# Mutating a minibinder against a DUF2846 domain-containing protein

How can a small helical protein cover greasy side chains and satisfy the polar groups right beside them? That was the problem posed by a site on a DUF2846 domain-containing protein from Alphaproteobacteria. Its loops presented phenylalanine, methionine and valine among exposed backbone groups, while the neighbouring strands carried both acidic and basic residues.

Target sequence, possibly one domain of the full protein: MAPTDLDAQGKRFQPPPPEKASFYVYRESVFGAAYSVNVTMGQRALGALAADTWFLVDVEPGQYDMRCSAGEGSDSKIVGIAAGETRYVEVAMRMGVMQPRCAVFEVNVEQGQKAVMGGKRAQEIR

Starting minibinder, 79 residues: SKEFLDFVKERVKELKKVASPEKRKQVDIYLKDLDKAGSVTYRQVRRREADFAEISPEGARRFRRELREKFPDEVKNDQ

Predicted structure:
């Protein structure tokens, strides 16, 4: 988990610098709560997302392959983001046969900010 | 709401009755998750629609229809 001050900072939803962009990548709660899901953005590994946790990632404008992986596979979505923009990505658990699967969704600002406020910031893994 | 949670639990239990043995284990995990959380939103249930359809397409369609009919406020509050 990230330090408490970084959690509070991310929950202010300050816009990125005009030349940069930001992603919030969060894990929903309830279903699959006992499992963590590995998340990558392009070739950048963000780490594991537990239920009700989120990453805040500063990026250059561009297109990003947002990928999750769980025991029974992976899912991905290409998300484009422009300078000055903040986008919100939800990682959801899916039912597998023997182990869980996952899925990636882009969500609107209202849903994304609500999920971030209800969760805790995860620390990105190198 | 409690009424919504209880309804979701009952419908997931109905899906369990027609699930394969492997899928029944996965459904039991979902039921434990619902019990532990003590609440659920329509959006969270909707995210599982594909899972429910893999168990029973007809059961999943009926479940979605019943949620819209019996809990319209829950559906509207989560889009």
């Amino acid at each position: 988990m990230a330090p408490t001050d970084l959690d509070a900072q991310g929950k202010r939803f300050q816009p990125p610098p005009p030349e940069k962009a930001s992603f919030y990548v969060y894990r929903e709660s309830v279903f699959g709560a006992a499992y963590s899901v590995n998340v990558t953005m392009g070739q950048r590994a963000l780490g594991a997302l537990a239920a009700d946790t989120w990453f805040l990632v500063d990026v250059e404008p561009g297109q990003y392959d947002m990928r999750c992986s769980a025991g029974e596979g992976s899912d991905s979505k290409i998300v484009g983001i422009a300078a000055g923009e903040t986008r919100y990505v939800e990682v959801a658990m899916r039912m597998g046969v023997m182990q869980p699967r996952c899925a990636v969704f882009e969500v609107n600002v209202e849903q994304g900010q609500k999920a971030v406020m209800g969760g805790k910031r995860a620390q990105e893994i190198r | 709401s409690k009424e919504f949670l209880d309804f979701v639990k009952e419908r997931v239990k109905e899906l369990k009755k027609v699930a394969s043995p492997e899928k029944r284990k996965q459904v039991d995990i979902y039921l434990k998750d619902l019990d532990k959380a003590g609440s659920v939103t329509y959006r969270q249930v909707r995210r599982r629609e594909a899972d429910f359809a893999e168990i029973s397409p007809e059961g999943a369609r009926r479940f979605r229809r019943e949620l819209r009919e019996k809990f319209p406020d829950e559906v509207k509050n989560d889009q």

All structures and outcomes here reflect how a computational model saw the interface, and none was measured in a laboratory. A script chose the mutations, and each variant was built on and compared with the baseline, the best design up to that point. Target residues are identified as such; all others belong to the binder.

## R48Q

Replacing R48 in helix 3 with glutamine made predicted binding stronger. The arginine had formed a salt bridge with target E28, rested against target F31 and hydrogen-bonded to the backbone of target M93. Glutamine gave up the salt bridge but kept the rest, while nearby Q44 lost its contacts. A smaller, neutral amide may have supplied the backbone bond at a lower cost of shedding water. R48Q was carried forward.

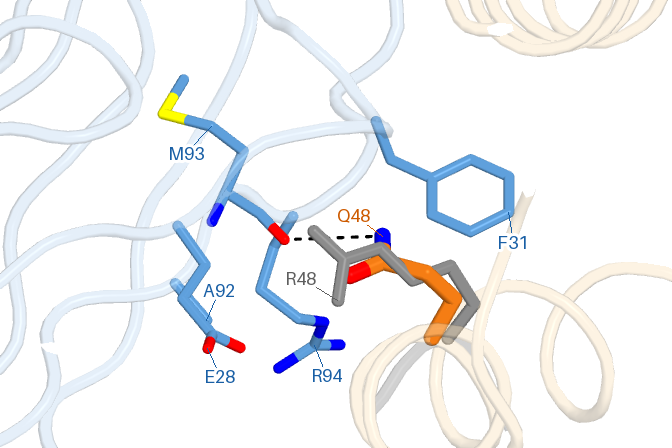
R48Q beside target E28, F31 and M93, with the old side chain in gray, the new one in orange and target residues in blue. Dashes in these pictures mark polar contacts in a single prediction; some don't hold up in repeat predictions, and the text doesn't count them.

## Q26R, I29E and D33S

Together, the helix 2 mutations Q26R, I29E and D33S were predicted to be advantageous. Q26 had touched only target M95, whereas the longer arginine lay along target M95, G96 and V97. E29 turned a glancing contact with target Y35 into a hydrogen bond. S33 stayed against target F31 but lacked the aspartate's contact with target V30 and its bond to the target G32 backbone.

Wider coverage of the target's M95 loop plausibly helped, although no mutation could be credited alone. All three entered the baseline.

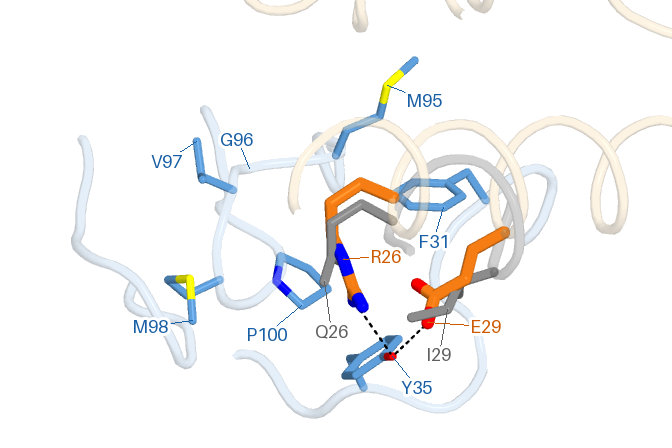
Q26R and I29E with target Y35, M95, G96 and V97.

## Y30F

Y30F, in helix 2, left predicted binding essentially unchanged. Either ring sat against target F31 and M95. The tyrosine's hydrogen bond to the target M95 backbone had already disappeared in the previous step, which may explain why its hydroxyl was dispensable. The baseline kept Y30.

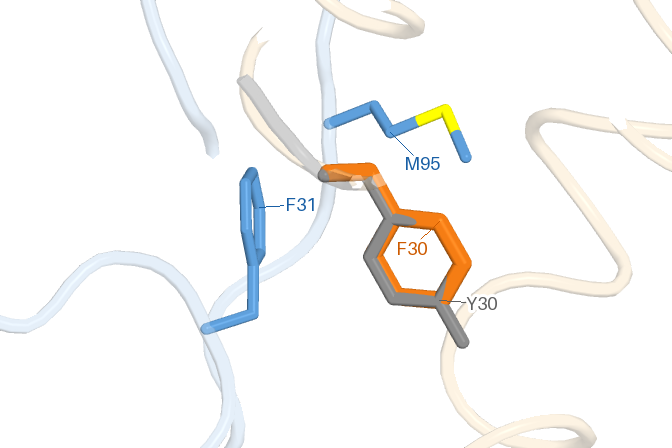
Y30F next to target F31 and M95.

## Q44D

With Q44D in helix 3, predicted binding was much weaker. Glutamine had hydrogen-bonded to target E28 and leaned on target V30. Aspartate instead contacted target F31 and bonded to its backbone, and the binder shifted, losing the bonds from K23 to target G96 and from E29 to target Y35. A short, negative side chain was probably a poor partner for the acidic target E28. Q44 stayed.

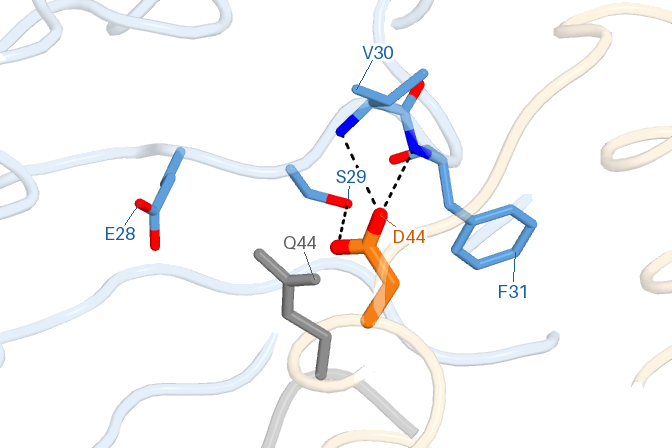
Q44D among target E28, S29, V30 and F31.

## E22D and D78S

Pairing E22D with D78S strengthened predicted binding. In helix 2, E22 had contacted target M98, and the shorter aspartate met target V97 as well. The loop residue D78 had only grazed target Q111, and serine made no lasting contact. A closer fit at position 22 was a plausible cause, but removing the charge at 78 could also have mattered. Both mutations joined the baseline.

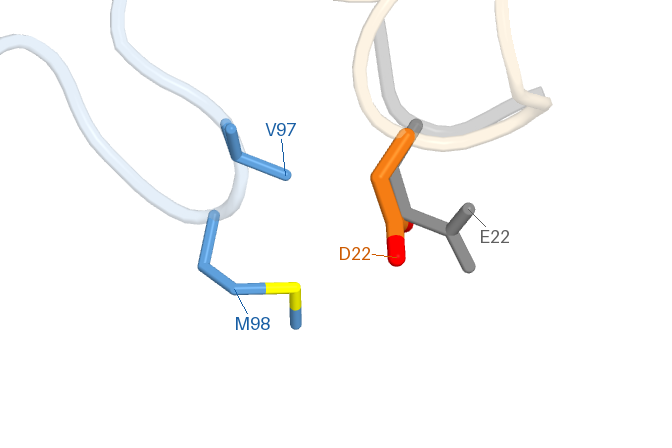
E22D alongside target V97 and M98.

## R47M

The helix 3 mutation R47M was predicted to be severely damaging. Arginine had stretched across target E90, A92 and F105 and formed a salt bridge with that glutamate. Methionine covered the same residues but carried no charge. Because the packing survived, the comparison suggested that the ion pair was a major part of what arginine contributed. R47 was retained.

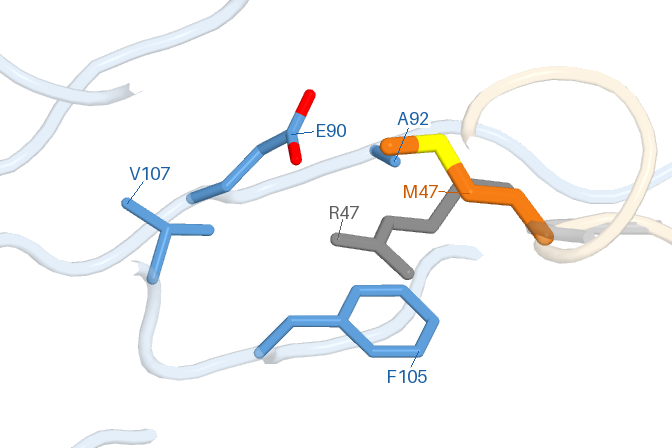
R47M facing target E90, A92, F105 and V107.

## R47G

Glycine at the same position, R47G, gave far weaker predicted binding. The model could no longer place the binder reliably, so no new contacts could be read. Removing the side chain took away the means to pair with target E90 and cover target A92 and F105, and glycine may also have loosened helix 3. The variant was dropped.

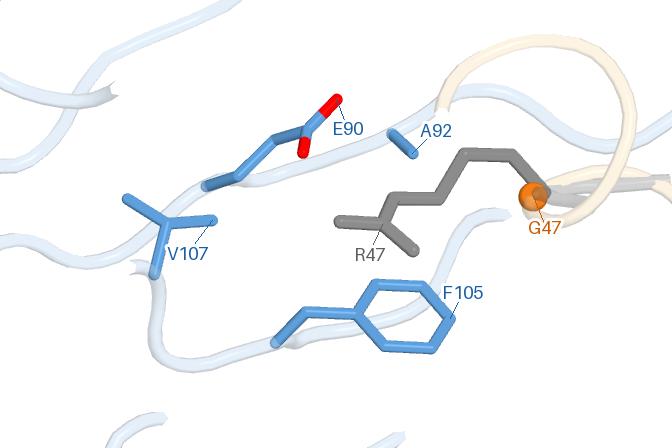
R47G laid onto the earlier design's pose, near target E90, A92 and F105.

## D22E, R26A and Q48V

Predicted binding became much weaker when D22E, R26A and Q48V were combined. E22 kept target V97 but lost target M98. Alanine reached only target M95, whereas R26 had run along that loop and, in this baseline, bonded to the backbone of target V97 and M98.

Q48 had by now settled against target R94 and M95, bonding to the backbone of target M93 and M95. Valine, which has no polar side-chain atoms, simply touched target F31. The lost backbone bonds were a likely cause, though the mutations were not separated. None was kept.

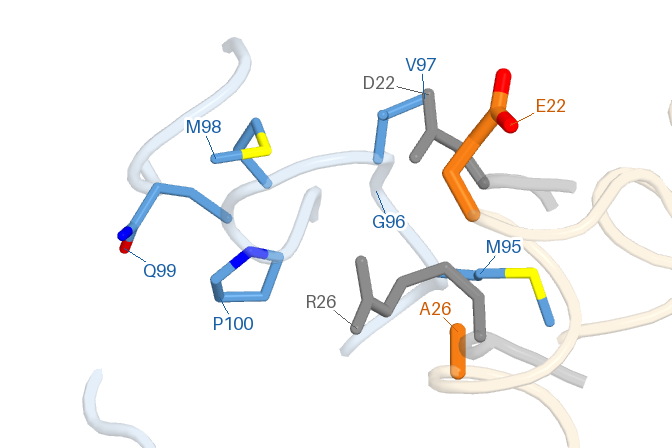
R26A and D22E along the target loop from M95 to P100.

## Y30R, S39D and F52L

The variant carrying Y30R, S39D and F52L was predicted to bind far more weakly. R30 still contacted target F31 and M95 and added a bond to the target G96 backbone, but K23 lost its own bond there. In helix 3, L52 lacked the phenylalanine's contact with target M95. Loop position 39 only brushed target V30 before and after. Stripping aromatic rings from around the target methionine may have been costly, and the baseline stood.

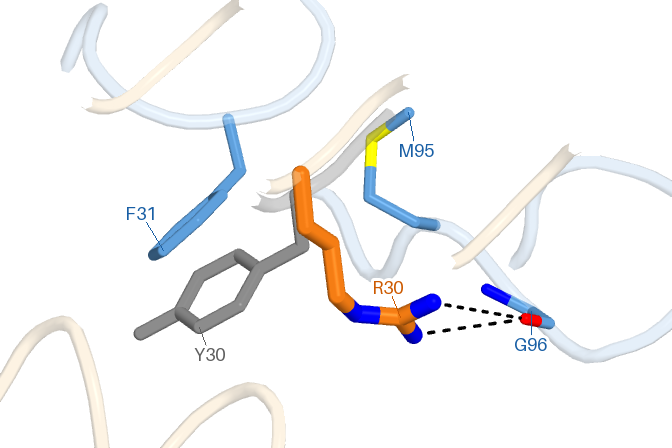
Y30R with target F31, M95 and G96.

## D22L, Y30I and R47H

As a set, D22L, Y30I and R47H were predicted to be highly damaging. L22 still met target V97 and M98, and I30 still met target F31 and M95. H47 preserved the arginine's packing but offered target E90 a hydrogen bond in place of a salt bridge. Histidine is shorter and usually neutral, so the result agreed with a need for charge here, without isolating it. The set was discarded.

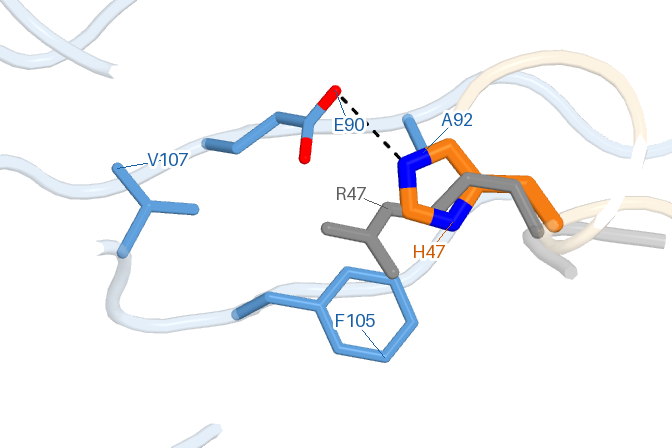
R47H opposite target E90, A92 and F105.

## D22E and Q48A

Combining D22E with Q48A sharply weakened predicted binding, and no dependable arrangement of the complex emerged. D22 had rested on target V97 and M98, but glutamate had served at that position in earlier baselines. Suspicion therefore fell more on alanine, which could not reproduce the bonds from Q48 to the backbone of target M93 and M95. Neither mutation was adopted.

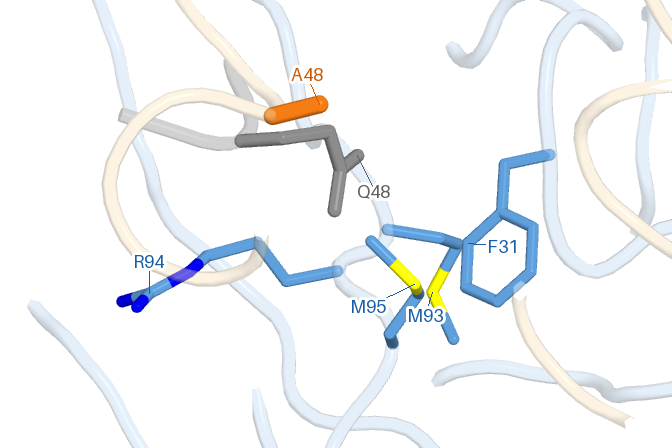
Q48A near target F31, M93, R94 and M95.

## L34R, Q48R and A50Y

Predicted binding was far weaker with L34R, Q48R and A50Y, and the binder's position became uncertain. L34 in helix 2 and A50 in helix 3 had lain at the fringe, near target V30 and R94 respectively. Larger residues there may have crowded the interface while Q48R undid an earlier gain. The starting design had formed an interface with R48, so that reversal alone was an incomplete explanation. The baseline was unchanged.

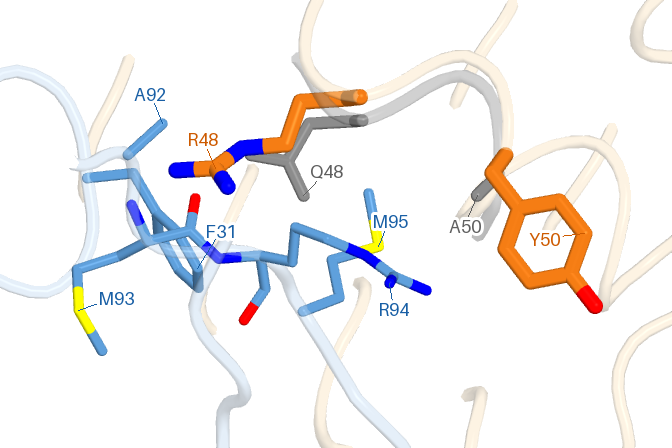
Q48R and A50Y laid onto the earlier design's pose, with target F31, M93, R94 and M95.

## Y30L, R43S and D51W

Introducing Y30L, R43S and D51W was predicted to be very damaging, and the model settled on no clear complex. In baseline helix 3, R43 had formed salt bridges with target E28 and E90, while D51 had paired with target R94 and bonded to the target G96 backbone. Neither serine nor bulky tryptophan could replace those charges, and leucine removed the ring beside target F31 and M95. Any of these losses could have contributed, and the variant was set aside.

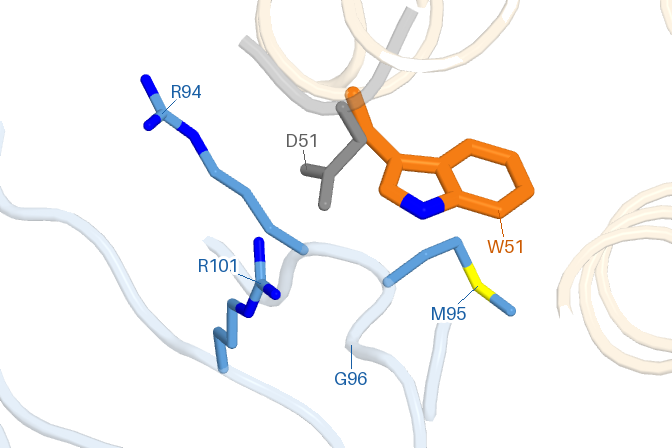
D51W beside target R94, M95, G96 and R101.

## R26S and Y30L

R26S together with Y30L led to much weaker predicted binding. Serine still touched target M95 and bonded to the target V97 backbone, but lacked the arginine's broader packing and its bond to target M98. L30 retained the tyrosine's partners, target F31 and M95, while E29 lost its bond to target Y35. The smaller side chains probably filled this region less completely. Neither was kept.

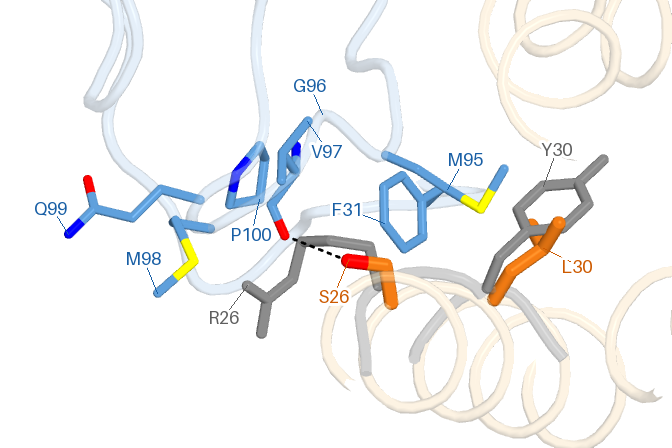
R26S and Y30L with target F31 and the target loop from M95 to P100.

## R26N and S33G

The pair R26N and S33G was predicted to be strongly damaging. Asparagine bonded to the backbone of target M95, G96 and V97, yet of the residues arginine had lain against, it covered only target M95. G33 lost the serine's contact with target F31 and may have destabilized helix 2. Backbone hydrogen bonds were apparently not enough to offset these changes, and the baseline remained.

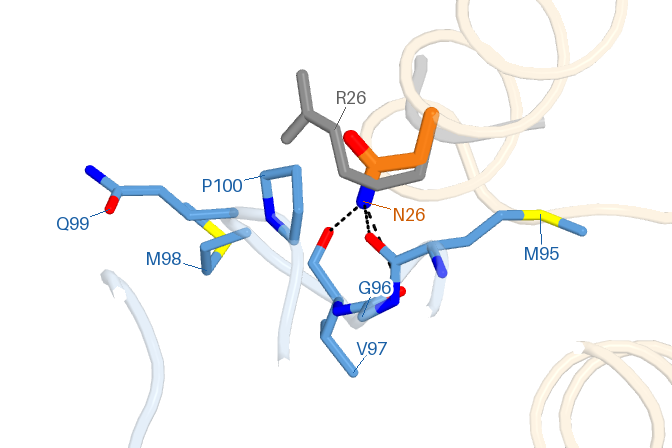
R26N against the target loop from M95 to P100.

## A37E

A37E, in helix 2, was predicted to be tolerated, with binding about level with the baseline. Alanine had scarcely reached target V30, and glutamate made fuller contact with it, while elsewhere E54 lost its salt bridge to target R94. This edge position seemed to have room for a longer side chain without any net benefit, so A37 stayed.

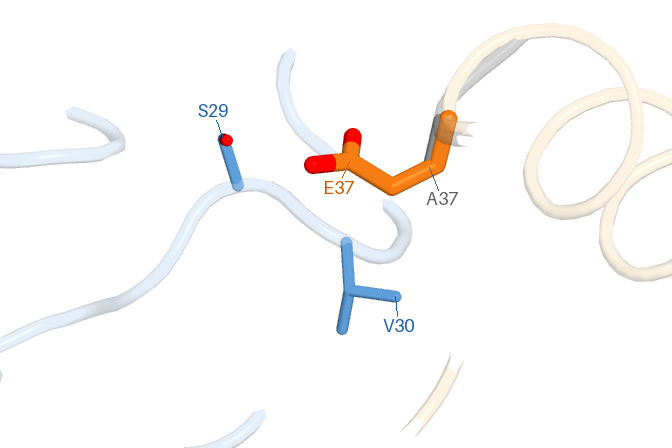
A37E near target S29 and V30.

## Q48M

On its own, Q48M made predicted binding far weaker and left the binder without a trustworthy placement. Methionine is roughly the size of glutamine but lacks the amide that had bonded to the backbone of target M93 and M95. Read alongside the arginine, valine and alanine variants, this suggested that position 48 needed a neutral hydrogen-bonding group of moderate reach. Q48 was retained.

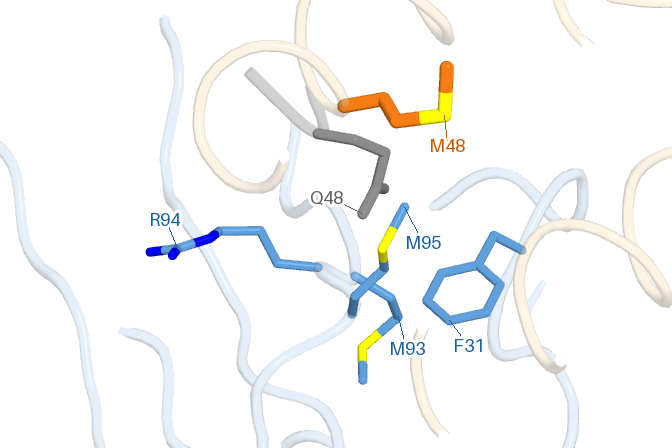
Q48M laid onto the earlier design's pose, beside target F31, M93, R94 and M95.

## R26M and E29N

For R26M with E29N, the prediction was much weaker binding. Methionine found contacts with target F31, M95, G96 and Q99, but made none of the arginine's bonds to the backbone of target V97 and M98. N29 lost the hydrogen bond to target Y35 and only skimmed target F31. Nonpolar contact apparently did not compensate for the missing polar interactions, and the pair was rejected.

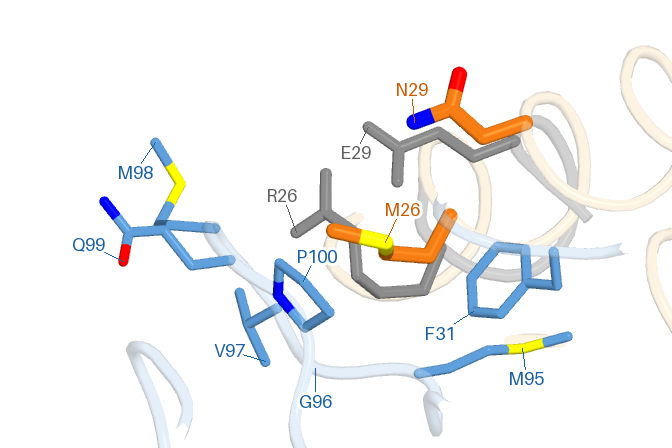
R26M and E29N with target F31 and the target loop from M95 to P100.

## K23N

The single helix 2 mutation K23N was predicted to be severely damaging. Lysine had reached the backbone of target G96, whereas the shorter asparagine held no stable contact. D22 and Q48 also lost some of their grip on that stretch of the target, and R26 came close to the like-charged target R101. The lysine may therefore have helped align its neighbours on the loop. K23 stayed.

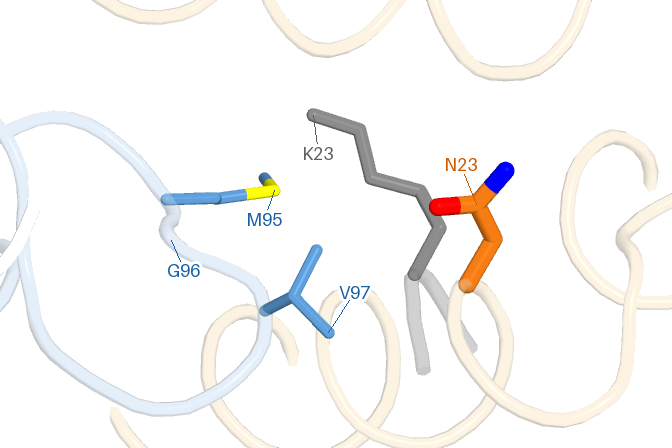
K23N next to target M95, G96 and V97.

## The resulting design

The best design overall carried E22D, Q26R, I29E, D33S, R48Q and D78S. Its predicted binding was far stronger than that of the starting design, and its interface was modelled with confidence.

Final sequence: SKEFLDFVKERVKELKKVASPDKRKRVDEYLKSLDKAGSVTYRQVRRQEADFAEISPEGARRFRRELREKFPDEVKNSQ

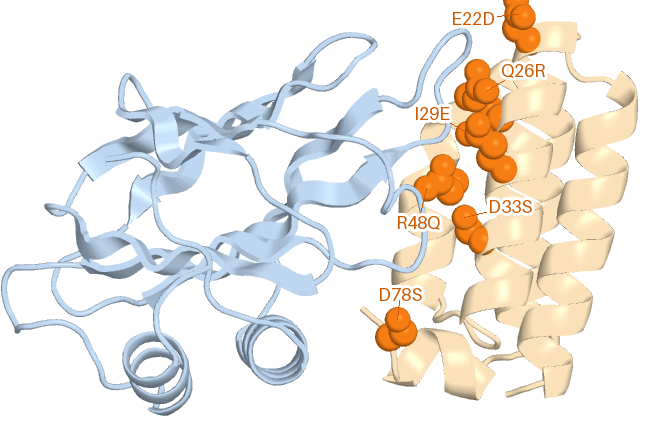
The whole final complex, with the target in pale blue, the binder in pale orange and side chains that differ from the start as orange spheres.

## What the predictions favored

Along the target stretch from M93 to M98, the predictions favored side chains that could reach and hydrogen-bond to the backbone: lysine at 23, arginine at 26 and neutral glutamine at 48. Single mutations supported K23 and Q48, while the case for R26, which also packed broadly on the loop, came from combined changes.

At the target's acidic patch, they favored a long, positive side chain at 47 for target E90 and glutamine over aspartate at 44 for target E28. R43 paired with the same acids, and D51 and E54 met the basic patch formed by target R94 and R101, although their individual contributions were not isolated.

Against target F31 and M95, either tyrosine or phenylalanine served at 30. D22, E29, S33 and F52 completed the favored interface, with support only from grouped mutations, and position 37 accepted alanine or glutamate.

The changes to avoid, by these predictions, were removing the charge at 47, making 48 nonpolar, shortening 23 or 26, placing aspartate at 44 and, less certainly, giving up the ring at 30. Despite the site's greasy loops, the preferred designs combined packing with well-placed charges and backbone hydrogen bonds.